Target, immunodominant antigen B: MKKLSKIVLASSIVFGTVLGANVVNGEGIEKQAEAAQTPWYNYNGYTAPSSNFVLDKNFKTALKYDNVKINGYKLTSNKSAASNEVKVYDQIFYKVSNHKADQVAFNLDGRTVTPQKLINVYGQPVEKPVETAVGKVYKYKVGNKTVQFFVDKGHVYRAQINS
Starting binder, a minibinder: QISVSFKPTAEQLEKVKEAAREILEENGGEDEEEVERIEELLDEAAEQIEENGGEIDPDLGNDLIFHIFEYFMKYRQIDLLLNILEVPQ

Here is the predicted structure of the unmutated complex.
Amino acid sequence: MKKLSKIVLASSIVFGTVLGANVVNGEGIEKQAEAAQTPWYNYNGYTAPSSNFVLDKNFKTALKYDNVKINGYKLTSNKSAASNEVKVYDQIFYKVSNHKADQVAFNLDGRTVTPQKLINVYGQPVEKPVETAVGKVYKYKVGNKTVQFFVDKGHVYRAQINS
Amino acid sequence: QISVSFKPTAEQLEKVKEAAREILEENGGEDEEEVERIEELLDEAAEQIEENGGEIDPDLGNDLIFHIFEYFMKYRQIDLLLNILEVPQ
Repeated sequence: MKKLSKIVLASSIVFGTVLGANVVNGEGIEKQAEAAQTPWYNYNGYTAPSSNFVLDKNFKTALKYDNVKINGYKLTSNKSAASNEVKVYDQIFYKVSNHKADQVAFNLDGRTVTPQKLINVYGQPVEKPVETAVGKVYKYKVGNKTVQFFVDKGHVYRAQINS
Repeated sequence: QISVSFKPTAEQLEKVKEAAREILEENGGEDEEEVERIEELLDEAAEQIEENGGEIDPDLGNDLIFHIFEYFMKYRQIDLLLNILEVPQ
């Protein structure tokens, strides 16, 4: 990191939209200088104690480009009929390979992320949420991914991301 | 440490119980102990709904919701679970 050109992780190359890449540990954010690449986002650690990363527009943009990694698993758009469930920290992945998953579910802290904050970042859900046995579910289409946020008592407590 | 309100109807609890048992049978009985635990929690929840005017103890509801999410996700049946709970798809 501290060598010559401040080597970077991936970023997009787009005139007027080149953004830095972020590596987010469950307690903090590290910005890195980067070469021109597609947008990407790497999250490490527990999701419940540091739930606000789902509100980062860089996270949303990286989802759109299939470039999100959570705890070593890249969230891919390819589904596999035969994937193994694996638990890492407070996340559950469906593996399609050693470093790729087609689905992740994870806990949030139930106090940081609100429906209004979701709307500010993701817009209106694909259909109006209704109260269910498990709360209101805010559903979004981000690129080829479906993102569902489960809301109880005005706060998001669970998220699912699947291709 | 997450505390979540689970607010099912008795009919939804019975459908979850039936679905969990069917998944178990279709998968060779592998997780019988977990399904028995889920069934016990569902039965306790159904009793509380009948006896207490529709409310489930928060700790029971919280344990139940995460156990059923985990079980149904394990067998790629989360969409079935969400349909039973009437979450729009």

Both the structures and the outcomes described here were computed by a structure prediction model, and no experiment has tested them.

## Phe66Met and Gln89Ala

The first candidate carried two substitutions. On helix 3 of the binder, Phe66 only grazed the target's Asn107 and Tyr157. At the chain's end, the backbone of Gln89 hydrogen-bonded to the target's Lys139.

The pair was predicted to be severely damaging, so the starting design remained the current lead. Met66 had no lasting contact with the target, and Ala89 kept only slight contact with the target's Glu127 and Lys139, without the hydrogen bond. The lost contacts were too modest to explain so large a drop, and the two changes were not separated.

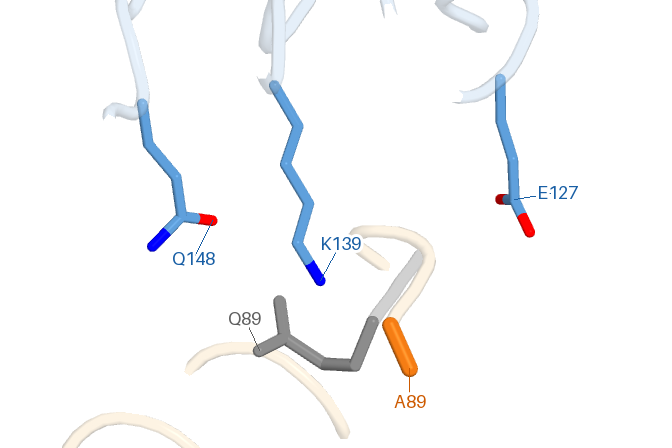
Close-up of Gln89Ala, with the old side chain in gray, the new one in orange and the target's Glu127, Lys139 and Gln148 in blue. Dashes in these pictures mark polar contacts in a single prediction; some don't hold up in repeat predictions, and the text doesn't count them.

## Met73Phe

This candidate had one substitution, near the end of helix 3. Met73 lay against the target's Tyr94 and Ala105, and its backbone hydrogen-bonded to Tyr94.

The change was predicted to be clearly advantageous, and Phe73 was carried forward. The new ring touched the target's Ile92, Phe93, Tyr94, Gln103, Val104 and Ala105. Next to it, the binder's Lys74 gained a backbone hydrogen bond to Tyr94 and contact with the target's Glu85, while Ser3 lost its backbone bond to the target's Lys153. The likely reason is that a broad aromatic side chain covered more of a largely apolar patch.

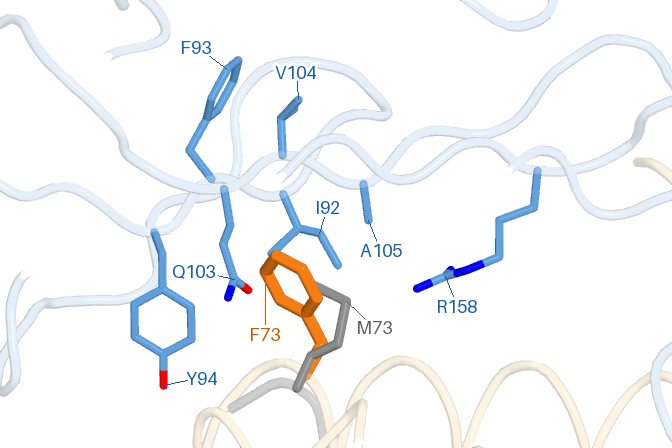
Close-up of Met73Phe beside the target's Ile92, Phe93, Tyr94, Gln103, Val104, Ala105 and Arg158.

## Phe73Ile

The same position was changed again, this time from the phenylalanine with its six target neighbors.

Isoleucine there was predicted to be severely deleterious, and Phe73 stayed. Ile73 touched only the target's Tyr94, although its backbone did hydrogen-bond to that residue. Since this was a lone substitution, the loss belongs to it. Isoleucine is apolar too, so the probable problem was size: a shorter, branched side chain left most of the patch uncovered.

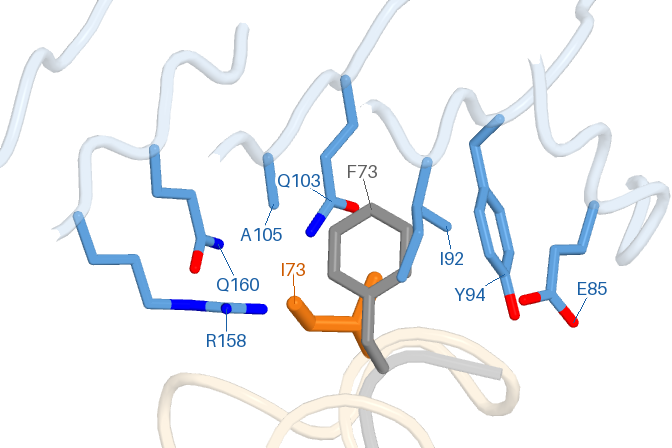
Close-up of Phe73Ile near the target's Glu85, Ile92, Tyr94, Gln103, Ala105, Arg158 and Gln160.

## Lys7His, Phe69Asn and Glu86Gly

Three substitutions were made together. Lys7, in the binder's first loop, paired backbone to backbone with the target's Ala133. Phe69, on helix 3, lay against the target's Val134, Phe150 and Arg158. Glu86, near the chain's end, came only lightly near the target's Thr132.

The combination was predicted to be severely damaging and was dropped. His7 kept the backbone pairing and Gly86 still made slight contact, but Asn69 held on to nothing. The binder's Lys74 and Gln89 also lost backbone hydrogen bonds to the target. A small polar side chain in place of a large apolar one at 69 is a plausible cause, though the trial did not isolate it.

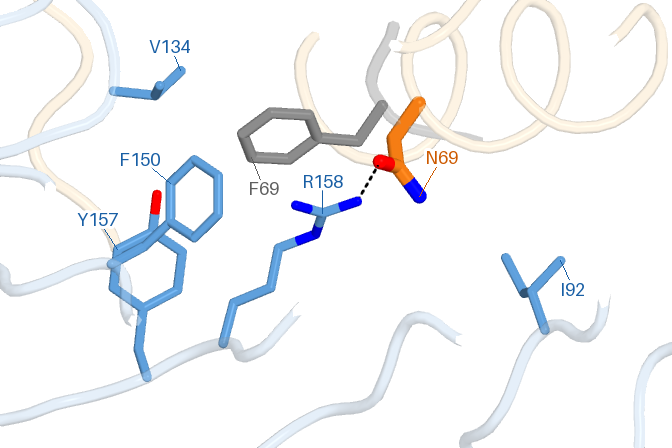
Close-up of Phe69Asn beside the target's Ile92, Val134, Phe150, Tyr157 and Arg158.

## Phe6Trp, Glu70Phe and Gln89Met

In the current lead, Phe6 in the first loop lay against the target's Ala133 and Val134. Glu70 on helix 3 was in a mixed setting: it formed a salt bridge with the target's Lys87 and touched Ile92, but also sat near the target's Glu85, which has the same charge. Gln89 hydrogen-bonded through its backbone to Lys139.

Together, the three substitutions were predicted to be severely deleterious, and none was kept. The model did not place this candidate reliably on the target, so its new contacts cannot be read and no single change can be blamed.

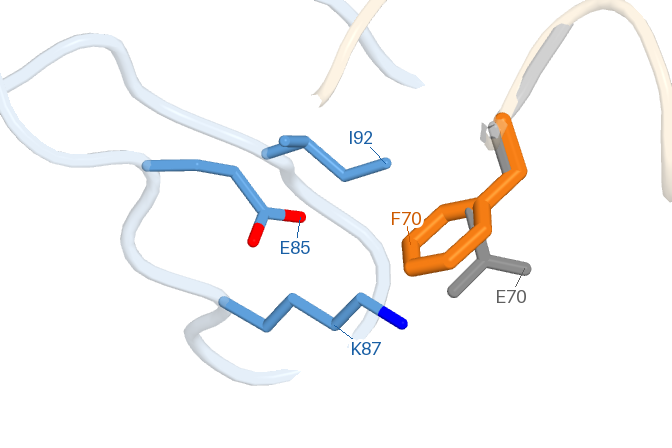
Close-up of Glu70Phe, with the variant laid onto the earlier design's pose, near the target's Glu85, Lys87 and Ile92.

## Arg76Phe and Leu85Ala

Arg76, in the loop after helix 3, lay against the target's Tyr94 and formed a salt bridge with Asp102. Leu85, at the end of helix 4, rested on the target's Ala133.

Replacing both was predicted to be severely damaging, and the current lead was unchanged. Again the predicted placement was too uncertain to give dependable contacts. Phenylalanine cannot form a salt bridge with Asp102, which may have contributed, but the shortened side chain at 85 may have mattered as well.

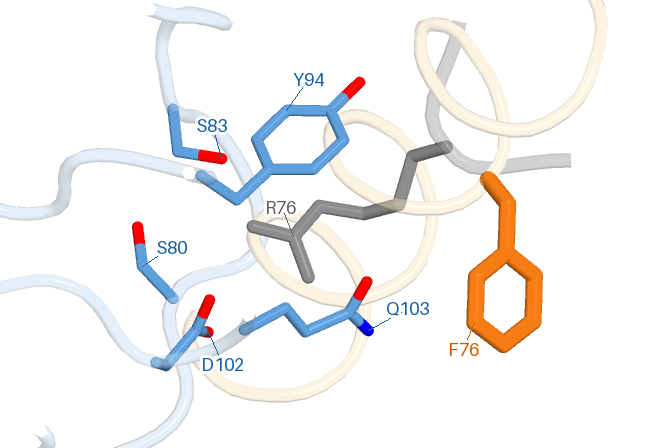
Close-up of Arg76Phe, with the variant laid onto the earlier design's pose, near the target's Ser80, Ser83, Tyr94, Asp102 and Gln103.

## Glu14Arg, Glu70Arg and Val87Lys

Glu14, on helix 1, had no lasting contact with the target. Glu70 still had its salt bridge with the target's Lys87 and its unfavorable neighbor Glu85. Val87, near the chain's end, lay against the target's Thr132 and Val137.

The set was predicted to be clearly beneficial, and all three substitutions were carried forward. The binder shifted somewhat on the target. Arg70 now formed a salt bridge with Glu85, Lys87 paired by backbone with the target's Glu131 and touched Thr132, and Arg14 still touched nothing. Phe73 exchanged Ile92 and Phe93 for the target's Gln160 and Asn162. Turning a like-charge clash at 70 into an attraction probably helped, but its share cannot be separated from the rest.

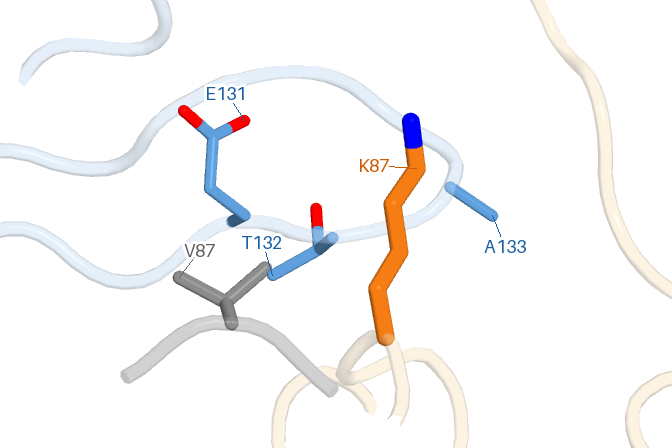
Close-up of Val87Lys, with the old binder laid onto the new pose, beside the target's Glu131, Thr132 and Ala133.

## Ser3Arg

Ser3, in the binder's first loop, came only lightly near the target's Asp152 in the current lead.

Arginine there was predicted to be neutral, and Ser3 was retained. Arg3 made the same faint contact with Asp152. It formed no salt bridge, despite its opposite charge, which fits the lack of effect.

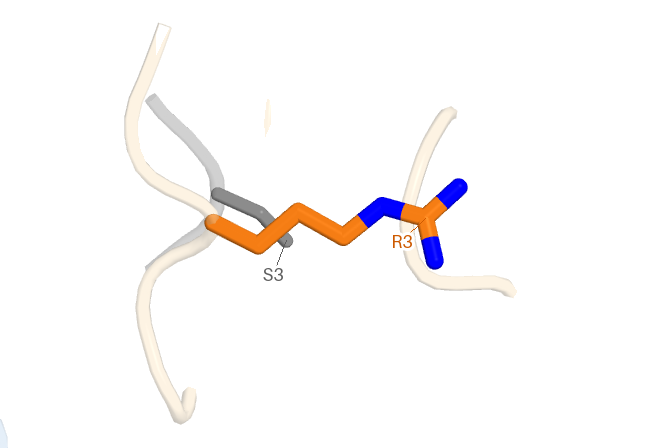
Close-up of Ser3Arg, with no target residue close enough to be drawn.

## Phe73Met and Glu86Arg

Phe73 now touched the target's Tyr94, Gln103, Val104, Ala105, Gln160 and Asn162. Glu86 lay against the target's Val130.

The pair was predicted to be tolerated, with no real gain, so the current lead stood. Met73 kept every one of those neighbors except Asn162 and added a backbone hydrogen bond to Gln103. Arg86 stayed on Val130. Methionine is long and flexible, which may be how it covered nearly the same patch in this shifted placement.

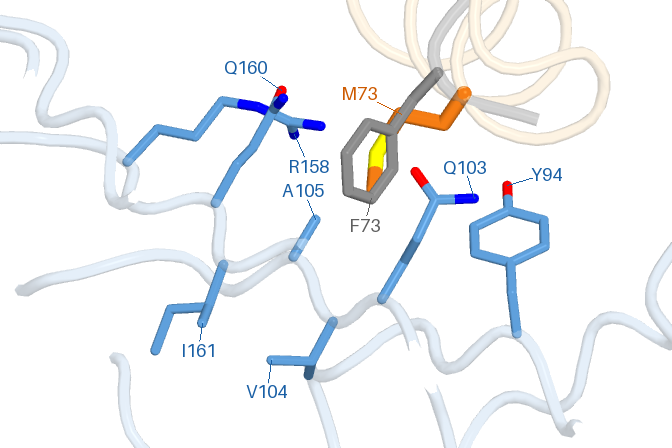
Close-up of Phe73Met near the target's Tyr94, Gln103, Val104, Ala105, Arg158, Gln160 and Ile161.

## Phe69Met and Ile78Met

Phe69 lay against the target's Val134, Phe150 and Arg158. Ile78, on helix 4, touched the target's Gln160.

Together these substitutions were predicted to be clearly advantageous, and both were carried forward. Met69 kept all three of its predecessor's neighbors, while Met78 moved from Gln160 to Phe150. Phe73 also gained contact with the target's Ile161. Two flexible, apolar side chains near Phe150 may have fitted that area well, but the trial does not show which one mattered.

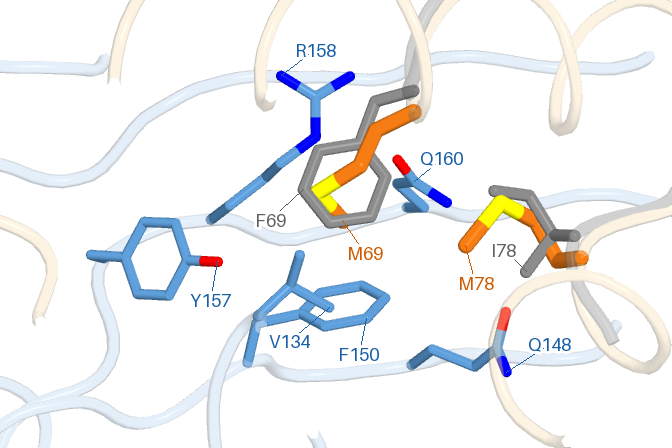
Close-up of Phe69Met and Ile78Met near the target's Val134, Gln148, Phe150, Tyr157, Arg158 and Gln160.

## Gln1Asn and Arg76Tyr

Gln1 only grazed the target's Asp109. Arg76 was far busier: it had a salt bridge with Asp102, hydrogen bonds to Gln103 and to the backbone of Ser163, and one unfavorable neighbor, the target's Lys79.

The two changes were predicted to be severely deleterious and were discarded. The model gave no trustworthy placement, so the new contacts are unknown. Tyrosine lacks the positive charge needed to pair with Asp102, the likeliest reason, though Gln1Asn was also present.

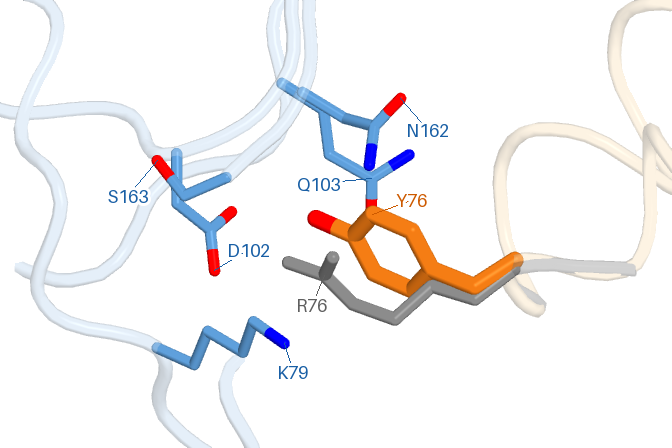
Close-up of Arg76Tyr, with the variant laid onto the earlier design's pose, near the target's Lys79, Asp102, Gln103, Asn162 and Ser163.

## Leu82Met and Glu86Arg

Leu82, on helix 4, lay against the target's Thr132, Val137 and Phe150. Glu86 again rested on Val130.

This candidate was predicted to be neutral, and the current lead was kept. Met82 held on to Phe150 and exchanged Thr132 and Val137 for Val134, while Arg86 remained on Val130. Leucine and methionine are both apolar and similar in size, which suits so small a change.

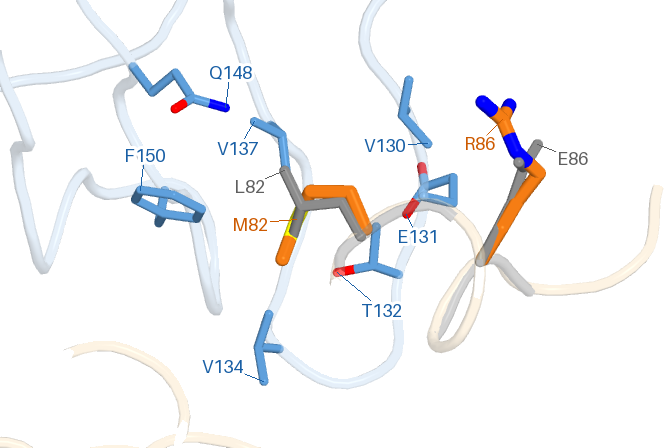
Close-up of Leu82Met and Glu86Arg near the target's Val130, Glu131, Thr132, Val134, Val137, Gln148 and Phe150.

## Phe73Lys, Met78Leu and Lys87Val

Phe73 sat among seven target residues, from Tyr94 to Asn162. Met78 touched Phe150, and Lys87 paired by backbone with Glu131.

The combination was predicted to be severely damaging, and none of it was adopted. The binder settled in a different place: Lys73 hydrogen-bonded to the backbone of the target's Asp109, Leu78 touched Arg111, and Val87 reached Pro49 and Ser50. A charged side chain is a poor match for the apolar part of the patch around 73, a probable but unisolated cause.

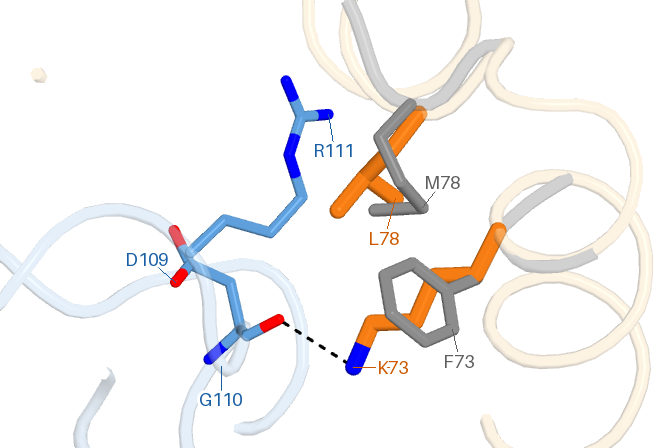
Close-up of Phe73Lys and Met78Leu, with the old binder laid onto the new pose, near the target's Asp109, Gly110 and Arg111.

## Gln1Phe, Ser3Ala and Lys87Glu

Gln1 made slight contact with Asp109, the backbone of Ser3 hydrogen-bonded to the target's Lys153, and Lys87 paired by backbone with Glu131.

All three together were predicted to be tolerated, without improvement, so the current lead remained. Phe1 gained a backbone hydrogen bond to Asp109, and Ala3 lost the one to Lys153. Glu87 kept its backbone pairing even though its charge matched that of Glu131. That preserved pairing may be why the reversed charge cost so little.

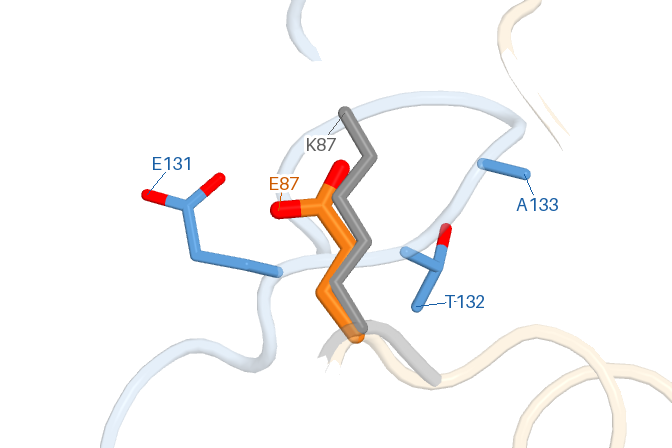
Close-up of Lys87Glu beside the target's Glu131, Thr132 and Ala133.

## Val4Asn and Lys74Arg

Val4, in the first loop, lay against the target's Asp152 and Tyr157. Lys74, on helix 3, touched the target's Ser83 and Tyr94.

The outcome was predicted to be neutral, and neither substitution was kept. Asn4 retained only faint contact with Lys153, and the binder's Ser5 lost its backbone bond to Asp152. In partial exchange, Ile2 moved onto Val134 and Asp152, and Arg74 hydrogen-bonded to the backbone of Ser83. These gains may have offset the losses.

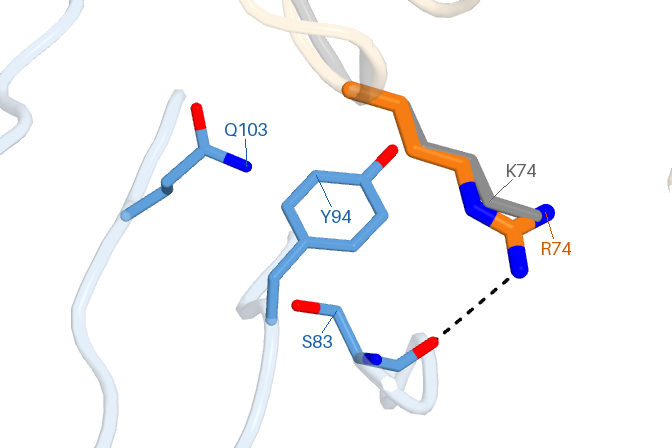
Close-up of Lys74Arg near the target's Ser83, Tyr94 and Gln103.

## The best design and what this target wants

The last lead, predicted to be far better than the starting design, carried Glu14Arg, Phe69Met, Glu70Arg, Met73Phe, Ile78Met and Val87Lys.

Final binder: QISVSFKPTAEQLRKVKEAAREILEENGGEDEEEVERIEELLDEAAEQIEENGGEIDPDLGNDLIFHIMRYFFKYRQMDLLLNILEKPQ

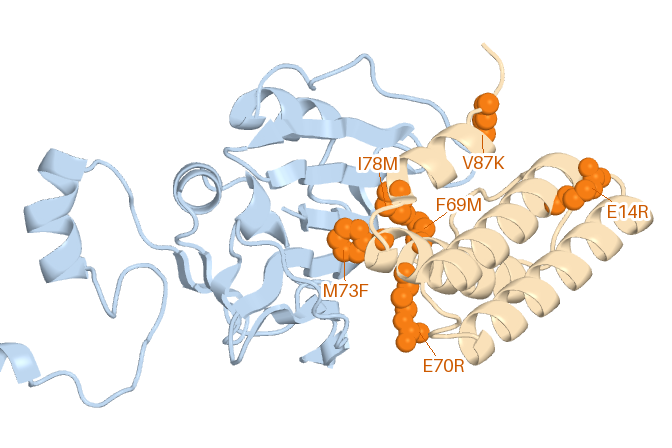
The whole final complex, with the target in pale blue, the binder in pale orange and the side chains that differ from the start shown as orange spheres.

The predictions favor a large or long apolar side chain at 73, against the target's Tyr94, Val104 and Ala105. Phenylalanine beat methionine at first, but the two were about equal after the binder shifted. Isoleucine was clearly unfavorable, and lysine failed in company.

At 69, phenylalanine and methionine both suited Val134 and Phe150, while the candidate with asparagine fared badly. Positions 78 and 82 also favor apolar side chains facing Phe150.

Charge matters at the edges. Arginine at 70 suits Glu85, and arginine at 76 suits Asp102. Both candidates that replaced Arg76 with an aromatic residue were predicted to fail, though each carried another change.

Positions 3 and 86 appear forgiving, except that glycine at 86 was part of a failed set. At 87, lysine and glutamate both kept the backbone pairing with Glu131, so the side chain's charge seems secondary.

The things to avoid, then, are short or charged residues at 73, small polar ones at 69, and the loss of positive charge at 76. Only the verdicts on Met73Phe, Phe73Ile and Ser3Arg come from single substitutions; the other lessons remain tentative.